# Minibinder variants against a YqcC-like domain

The target is a YqcC-like domain-containing protein from Psychromonas.

Target sequence: MLKIESELKKRRLILPLLTALEDELRNKGLWQEIKPDQQALDSREPFAIDSLSFVQWLQFIFLDKMAKLVRLPQPLPSGMQVLPMAQEYFKSLPVNSAEITDIIGRIDLLFSE

Starting binder sequence: SEEIREILEYIERMSRSAMRSLRRRLRRSRSPRRRRRILRMFRSARLLRRKARRAAARGDLARLRRLMEKAFFGFSSAWFEELDEEEED

Computed backbone of the complex, before any changes:
């Protein structure tokens, strides 16, 4: 399979998944209208673990970076493994996370290599 | 147990991906400040892996879950490495 063809397929397929993820976060009341503190968003040190929650990371870091992949000629991510963290996060919440984790699993698959 | 094994495997995969990214960044970097930062990240990744292996050996699931979170937030940037290297100094 040609690398260019595979990358074009991933760019085409990712946008509906990002839209679906946002819609599900909103539908489950997990979407935050107020942006987190800029220091939390700009952390560059490894293991700065108290800056963002997982769903804040999804909304303010992950979705932003993934949306740029659709618009800009830049390298695609690889080795993506968001699903195991999502499954752990939602274990403790009284939220039906099945659709959210399904979408995240599909995104992981596109970028697992 | 199965959950301990799954979490340890996740931490190992995240660490390996991060170390590959850090190795590439180190080869490209000429700034002493950036190189020191990259070397700190290598040491942190190795330490996290050792802590995870010890916690798994003890069956300490609560500690493994905390280490999983640290690996996630500390290493997920490796997925996007080339986008995040601009404008350090």
């Amino acid at each position: 399979m040609l690398k260019i063809e595979s990358e074009l397929k991933k760019r085409r397929l990712i946008l509906p998944l990002l839209t679906a993820l946002e819609d599900e976060l909103r539908n489950k009341g997990l979407w935050q209208e107020i942006k987190p503190d800029q220091q939390a968003l700009d952390s560059r040190e490894p293991f700065a673990i108290d800056s963002l929650s997982f769903v804040q990371w999804l909304q303010f870091i992950f979705l932003d970076k993934m949306a740029k992949l659709v618009r800009l000629p830049q390298p695609l991510p690889s080795g993506m493994q968001v699903l195991p963290m999502a499954q752990e996060y939602f274990k403790s919440l009284p939220v039906n996370s099945a659709e959210i984790t399904d979408i995240i699993g599909r995104i992981d698959l596109l970028f697992s290599e | 147990s199965e959950e301990i094994r799954e979490i340890l495997e996740y931490i190992e995969r995240m660490s390996r991906s991060a170390m590959r990214s850090l190795r590439r960044r180190l080869r490209r970097s000429r700034s002493p400040r950036r190189r020191r930062r990259i070397l700190r990240m290598f040491r942190s990744a190795r330490l996290l892996r050792r802590k995870a292996r010890r916690a798994a050996a003890r069956g300490d699931l609560a500690r493994l879950r905390r280490l999983m979170e640290k690996a996630f937030f500390g290493f997920s940037s490796a997925w996007f490495e080339e986008l995040d290297e601009e404008e350090e100094d």

All structures and outcomes here are computational predictions, evaluated at the interface, and none is measured.

## Binder helices 2 and 3

The first variant changes methionine 41 to aspartate, phenylalanine 72 to valine and tryptophan 79 to lysine. Met41 touches target Pro46. In helix 3, Phe72 meets target Phe54, Trp57, Val82 and Met85, while Trp79 covers target Trp57 and Gly79 through Val82. Predicted binding is greatly reduced, and the starting design remains the parent sequence. Asp41 keeps its contact, but Val72 no longer reaches target Phe54 and Lys79 only grazes the surface. Lost hydrophobic burial is the likely cause.

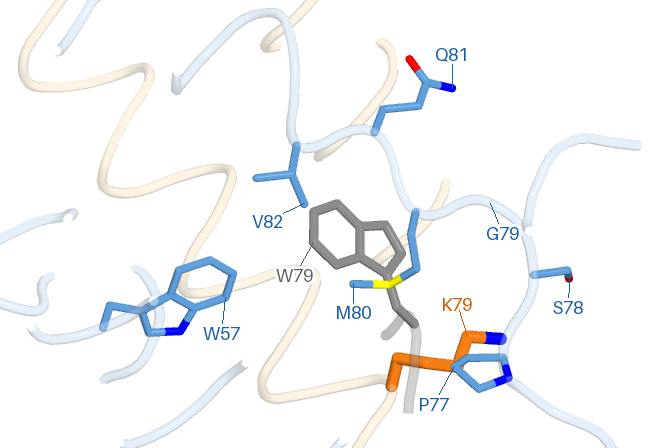
Tryptophan 79 to lysine near target Trp57 and Met80, with the old side chain gray, the new one orange and target residues blue. Only one of the repeated predictions is pictured each time, with dashes for its possible hydrogen bonds; the text goes by what most predictions agree on, which may be fewer bonds.

Phenylalanine 42 to leucine and arginine 54 to alanine alter helix 2 residues with no stable target contact. Predicted binding is unchanged, so neither is kept. The replacements also stay clear of the target.

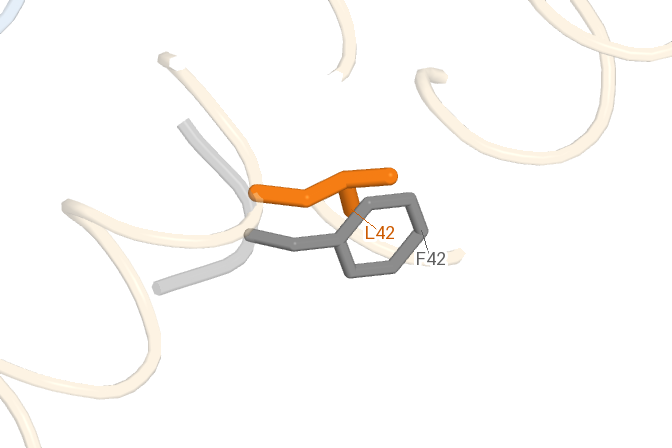
Phenylalanine 42 to leucine, with no target residue close enough to show.

Serine 44 to glutamate is paired with phenylalanine 72 to lysine. Ser44 rests against target Phe47, and Phe72 occupies the patch around target Phe54 and Trp57. The pair is predicted to impair binding severely and is discarded. Both new residues make only glancing contact, and a charged lysine probably suits that nonpolar patch poorly.

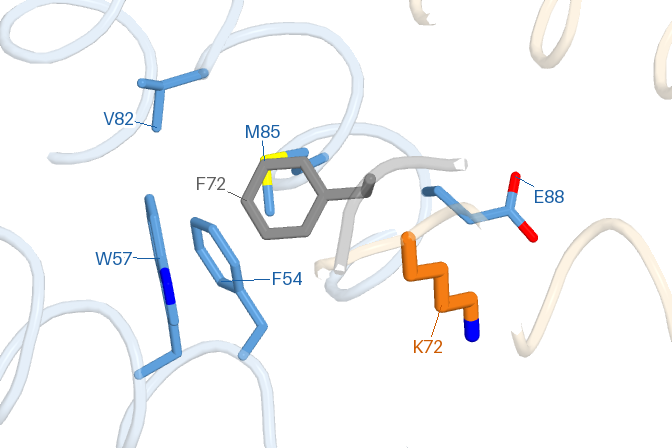
Phenylalanine 72 to lysine beside target Phe54, Trp57 and Met85.

## Helix 1 and the flanking contacts

The next variant combines tyrosine 10 to glutamine with serine 44 to alanine. Tyr10 lies against target Gln81 and Pro84 and hydrogen-bonds to the Gln81 backbone, while Ser44 meets target Phe47. Predicted binding is much weaker, and the parent sequence stands. Ala44 retains its contact, but Gln10 touches only Pro84, and binder Arg13 loses its own hydrogen bond to Gln81. The tyrosine may therefore anchor helix 1.

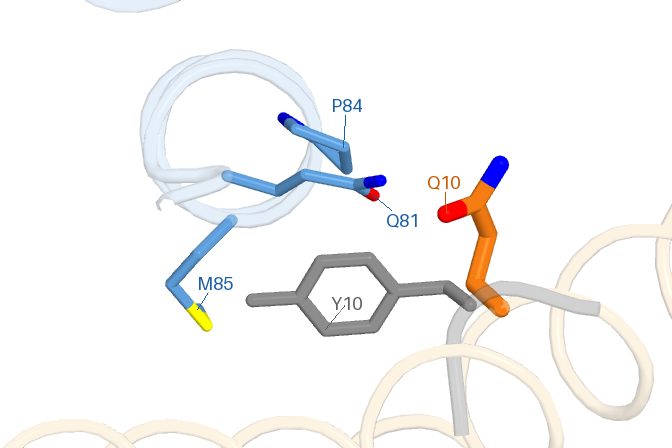
Tyrosine 10 to glutamine near target Gln81, Pro84 and Met85.

In helix 3, glycine 74 to valine joins tryptophan 79 to serine and phenylalanine 80 to leucine. Gly74 skims target Pro46 and Phe47, Trp79 covers the target loop around Met80, and Phe80 contacts target Phe62, Lys65, Met66, Pro77 and Met80. The set is expected to reduce affinity and is dropped. Val74 and Ser79 have no lasting contacts, and Leu80 reaches only target Trp57, suggesting that the smaller residues at 79 and 80 cover too little surface.

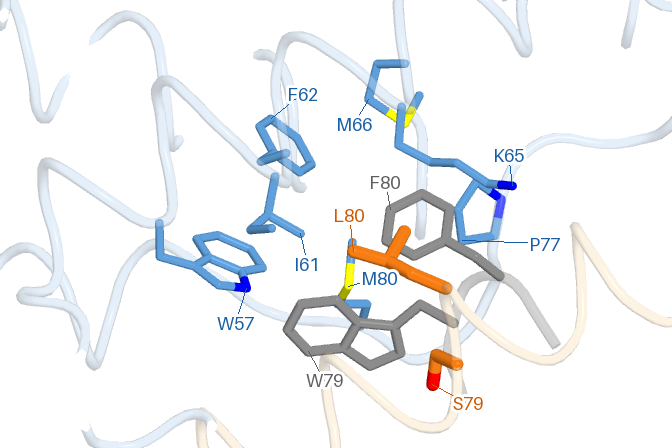
Phenylalanine 80 to leucine and tryptophan 79 to serine near target Trp57, Met66 and Met80.

Isoleucine 7 to glutamate changes a residue without a stable target contact, and glutamate 82 to tryptophan changes one that touches target Pro75. Predicted binding falls sharply, so the parent sequence is retained. Trp82 finds no partner, and Glu7 sits near target Glu88, where repulsion may unsettle helix 1.

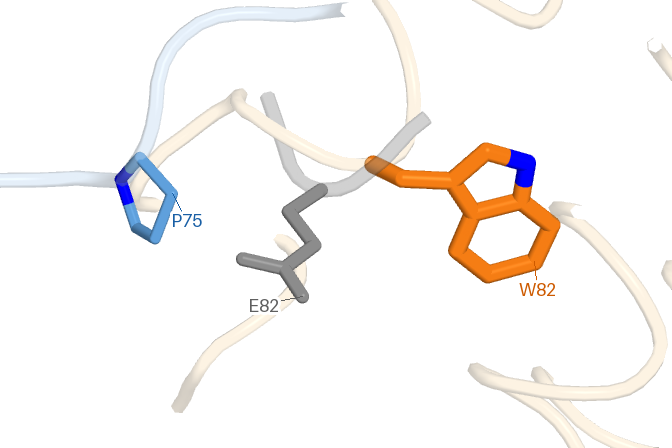
Glutamate 82 to tryptophan beside target Pro75.

Methionine 41 to tyrosine, serine 44 to glycine and leucine 48 to glutamine alter the helix 2 face that meets target Pro46 and Phe47. Predicted binding is essentially the same, and the mutations are not carried forward. Tyr41 and Gln48 preserve their contacts while Gly44 makes a fainter one, so this face appears tolerant.

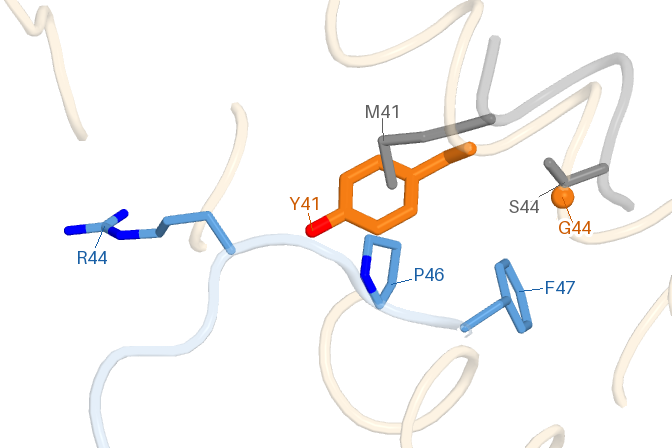
Methionine 41 to tyrosine and serine 44 to glycine near target Pro46 and Phe47.

## Around target Phe47, Phe54 and Met85

Methionine 41 to aspartate returns alongside glutamate 69 to phenylalanine and glutamate 87 to alanine. Met41 touches target Pro46, Glu69 touches target Met85, and Glu87 has no stable partner. Predicted binding is improved, and this variant becomes the parent sequence. Phe69 spreads across target Ile49, Leu52, Ser53, Phe54 and Met85. Asp41 adds target Phe47 and Ala87 brushes target Gln74, although Trp79 gives up several contacts. Replacing a charge with a ring on a largely nonpolar surface is a plausible explanation, but the mutations are not separated.

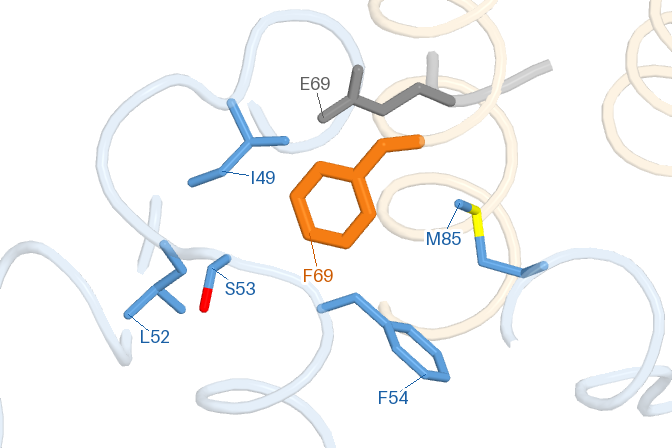
Glutamate 69 to phenylalanine among target Ile49, Leu52, Phe54 and Met85.

Isoleucine 7 to valine, methionine 14 to asparagine and alanine 71 to valine follow. Ile7 now leans on target Glu88, while Met14 and Ala71 lightly touch target Gln81 and Phe47, respectively. Predicted binding is far weaker, and the variant is set aside. Neither valine holds a contact, Asn14 remains marginal, and binder Phe69 loses target Ile49. These modest changes do not clearly explain so large a drop.

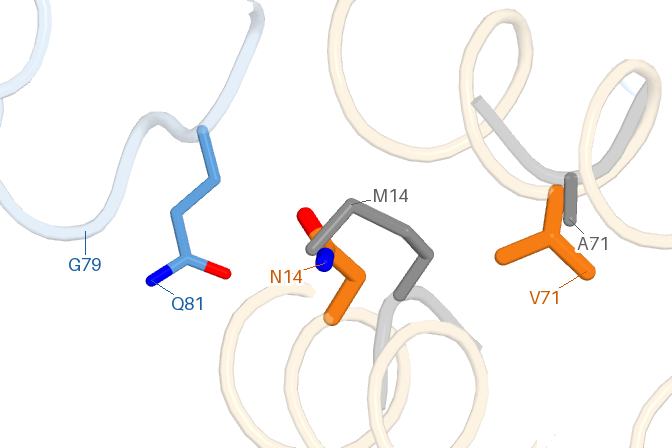
Methionine 14 to asparagine and alanine 71 to valine, with target Gly79 and Gln81.

Phenylalanine 72 to leucine is combined with phenylalanine 80 to tryptophan. Phe72 contacts target Phe54, Trp57, Val82 and Met85, and Phe80 contacts target Ile61, Lys65, Met66 and Met80. The pair is expected to enhance affinity and enters the parent sequence. Leu72 trades target Val82 for Met80, and Trp80 lies against target Lys65, Met66 and Leu69. Binder Phe69 gains target Trp57, while Trp79 shifts toward target Leu69 and Pro75. Both sites stay hydrophobic, and the new shapes may fit better together.

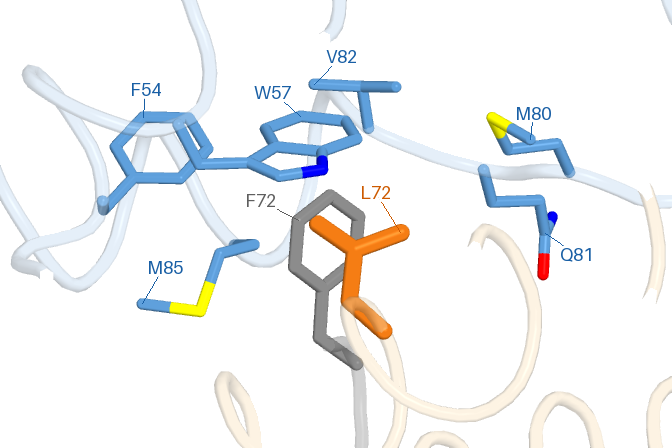
Phenylalanine 72 to leucine near target Phe54, Trp57, Met80 and Met85.

Lysine 70 to arginine accompanies phenylalanine 73 to valine. Lys70 touches target Ala48 and hydrogen-bonds to the target's Ile49 backbone, while Phe73 spans target Ser43, Pro46, Ile49, Leu52, Trp57 and Ile61. Predicted binding is unchanged, as is the parent sequence. Arg70 keeps the hydrogen bond, and Val73 still meets Pro46, Ile49 and Trp57, which may be sufficient.

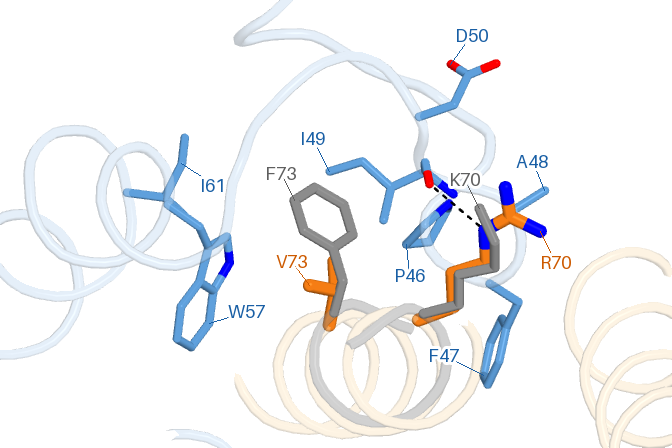
Phenylalanine 73 to valine and lysine 70 to arginine near target Phe47, Ile49 and Trp57.

Leucine 8 to tyrosine, at a site with no stable contact, is paired with serine 44 to glutamate, beside target Phe47. Predicted binding holds level, and neither is adopted. Tyr8 stays off the target and Glu44 keeps the Phe47 contact. This tolerance points to Lys72 as the main liability in the earlier Glu44 variant, although the parent sequence differs.

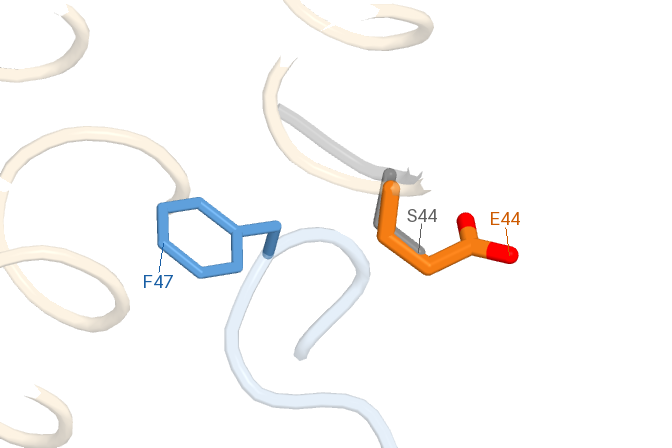
Serine 44 to glutamate beside target Phe47.

## Along the binding face of helix 3

Glycine 74 to valine is next combined with serine 76 to phenylalanine and tryptophan 79 to leucine. Gly74 skims target Pro46 and Phe47, Ser76 hydrogen-bonds to target Trp57, and Trp79 covers target Leu69 and Pro75 through Pro77. Predicted binding is reduced, so the set is dropped. Phe76 reaches target Trp57, Phe62, Lys65 and Met66 but cannot make the hydrogen bond. Leu79 retains only Pro77, Val74 is out of contact, and helix 1 loses Phe47. These losses apparently outweigh the added packing.

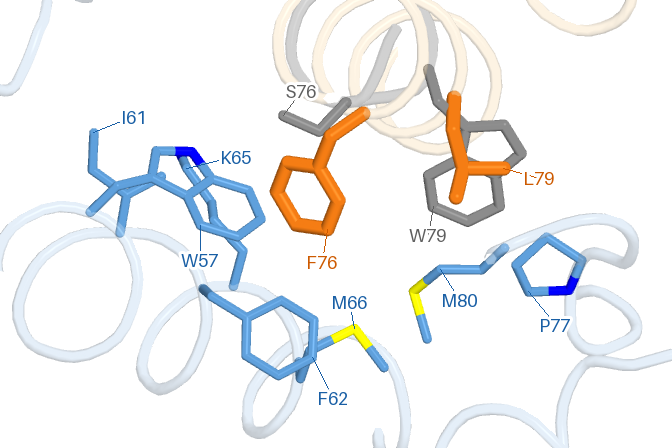
Serine 76 to phenylalanine and tryptophan 79 to leucine near target Trp57, Met66 and Pro77.

Serine 44 to methionine comes with phenylalanine 69 to leucine. Ser44 meets target Phe47, and Phe69 bridges target Ile49, Ser53, Phe54, Trp57 and Met85. The variant is predicted to impair binding and is not kept. Met44 preserves its contact, but Leu69 holds only Phe54 and Met85, and binder Lys70 loses its hydrogen bond to Ile49. Leucine seems too small to span this site.

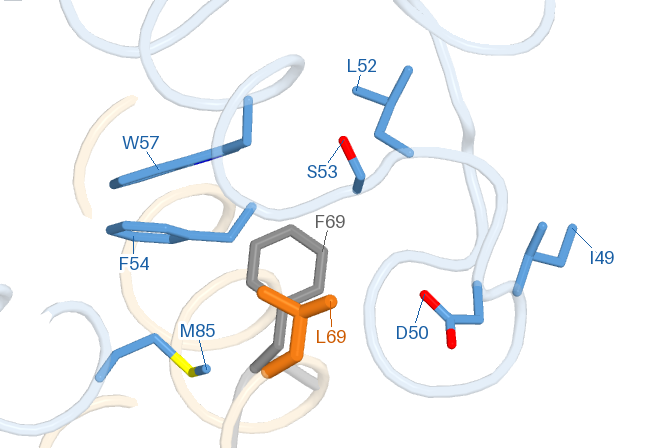
Phenylalanine 69 to leucine near target Ile49, Phe54, Trp57 and Met85.

Another variant makes isoleucine 7 to tryptophan, arginine 65 to glutamate and leucine 72 to glutamine. Ile7 touches target Glu88, Arg65 forms a salt bridge with it, and Leu72 sits among target Phe54, Trp57, Met80 and Met85. Predicted binding is drastically weaker, and the parent sequence stays. No reliable binding arrangement emerges, so new contacts cannot be assigned. Bulk at 7, charge reversal at 65 and polarity at 72 could each contribute.

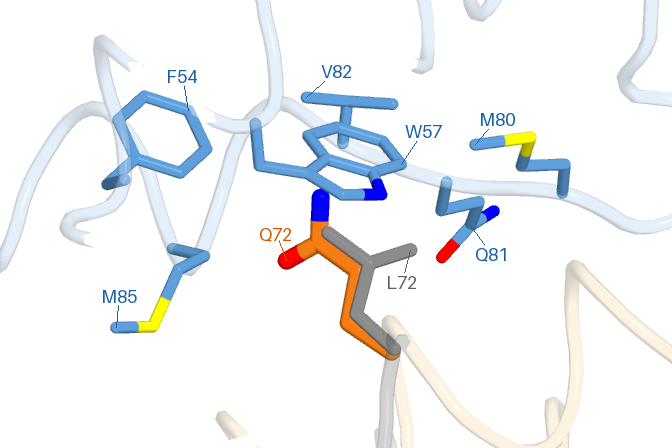
Leucine 72 to glutamine near target Phe54, Trp57, Met80 and Met85.

Isoleucine 7 to leucine and leucine 72 to arginine revisit the contacts with target Glu88 and the Phe54 patch. The expected loss of affinity is large, and both are discarded. The binder's placement is again uncertain. A charge in the hydrophobic patch is the likelier cause, though the change at 7 cannot be excluded.

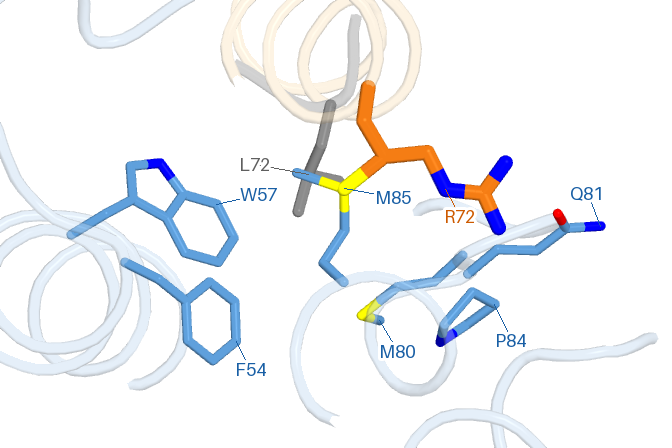
Leucine 72 to arginine near target Phe54, Trp57, Met80 and Met85.

Phenylalanine 69 to asparagine and tryptophan 79 to phenylalanine replace the rings lying against target Phe54 and the target's Pro75 loop, respectively. Predicted binding is strongly reduced, leaving the parent sequence in place. Asn69 touches only target Met85, and Phe79 keeps target Leu69 and Pro77 but loses Pro75 and Leu76. Reduced nonpolar coverage probably accounts for the decline.

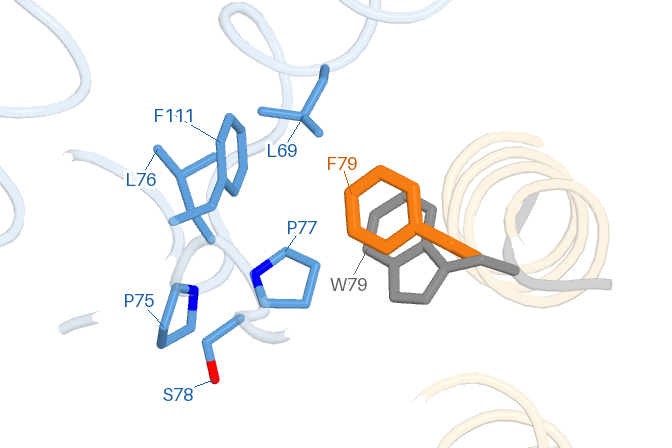
Tryptophan 79 to phenylalanine near target Leu69, Pro75, Leu76 and Pro77.

Phenylalanine 69 to arginine, phenylalanine 73 to leucine and tryptophan 79 to lysine alter the residues covering target Phe54, the loop around target Ile49, and the target's Pro75 loop. Predicted binding is much weaker, and none is retained. Arg69 forms a salt bridge with target Asp50 and a hydrogen bond to the target's Leu52 backbone, but leaves Phe54 and Trp57. Leu73 keeps target Ile49 and Trp57, and Lys79 only Pro77. The new polar bonds seem unable to replace the lost packing.

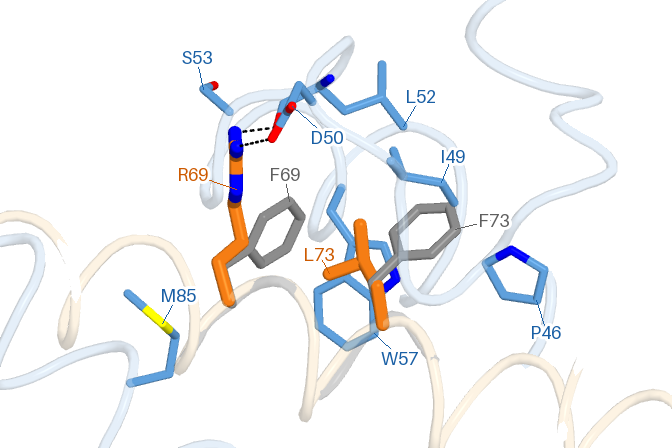
Phenylalanine 69 to arginine and phenylalanine 73 to leucine near target Ile49, Asp50, Leu52 and Trp57.

## The interface as a whole

The best design carries methionine 41 to aspartate, glutamate 69 to phenylalanine, leucine in place of phenylalanine 72, phenylalanine 80 to tryptophan and glutamate 87 to alanine. Its interface is modelled with confidence, and its predicted binding is stronger than that of the starting design.

Final binder sequence: SEEIREILEYIERMSRSAMRSLRRRLRRSRSPRRRRRILRDFRSARLLRRKARRAAARGDLARLRRLMFKALFGFSSAWWEELDEEAED

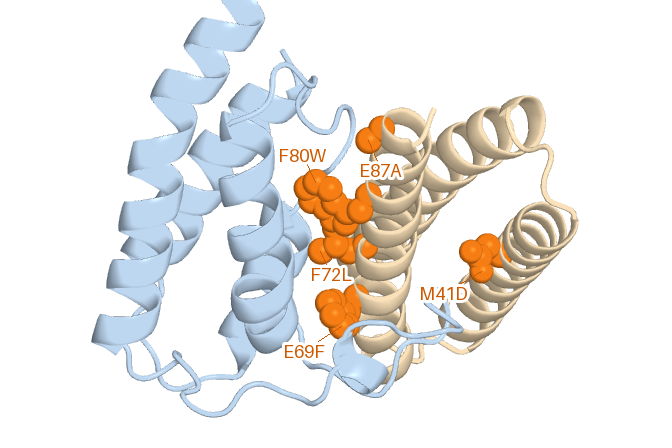
The final complex, with the target pale blue, the binder pale orange and the mutated side chains as orange spheres.

The predictions favor a hydrophobic helix 3 laid across target Phe54, Trp57, Met80 and Met85, with phenylalanine at binder position 69 and leucine or phenylalanine at 72. They also favor tryptophan at 79 against the target's Pro75 loop and a large aromatic at 80 beside target Lys65 and Met66. The preferred designs keep Ile7, Tyr10 and Arg65 facing target Gln81 through Glu88, and the hydrogen bonds from binder positions 70 and 76. Binder positions 41, 44 and 48 appear permissive, and 73 accepts valine alongside Arg70.

Because mutations are tested in groups, each preference is an inference. The predictions argue against polar or charged residues at 69 and 72, smaller side chains at 69 and 79, acidic residues near target Glu88, and exchanging hydrophobic coverage for a salt bridge.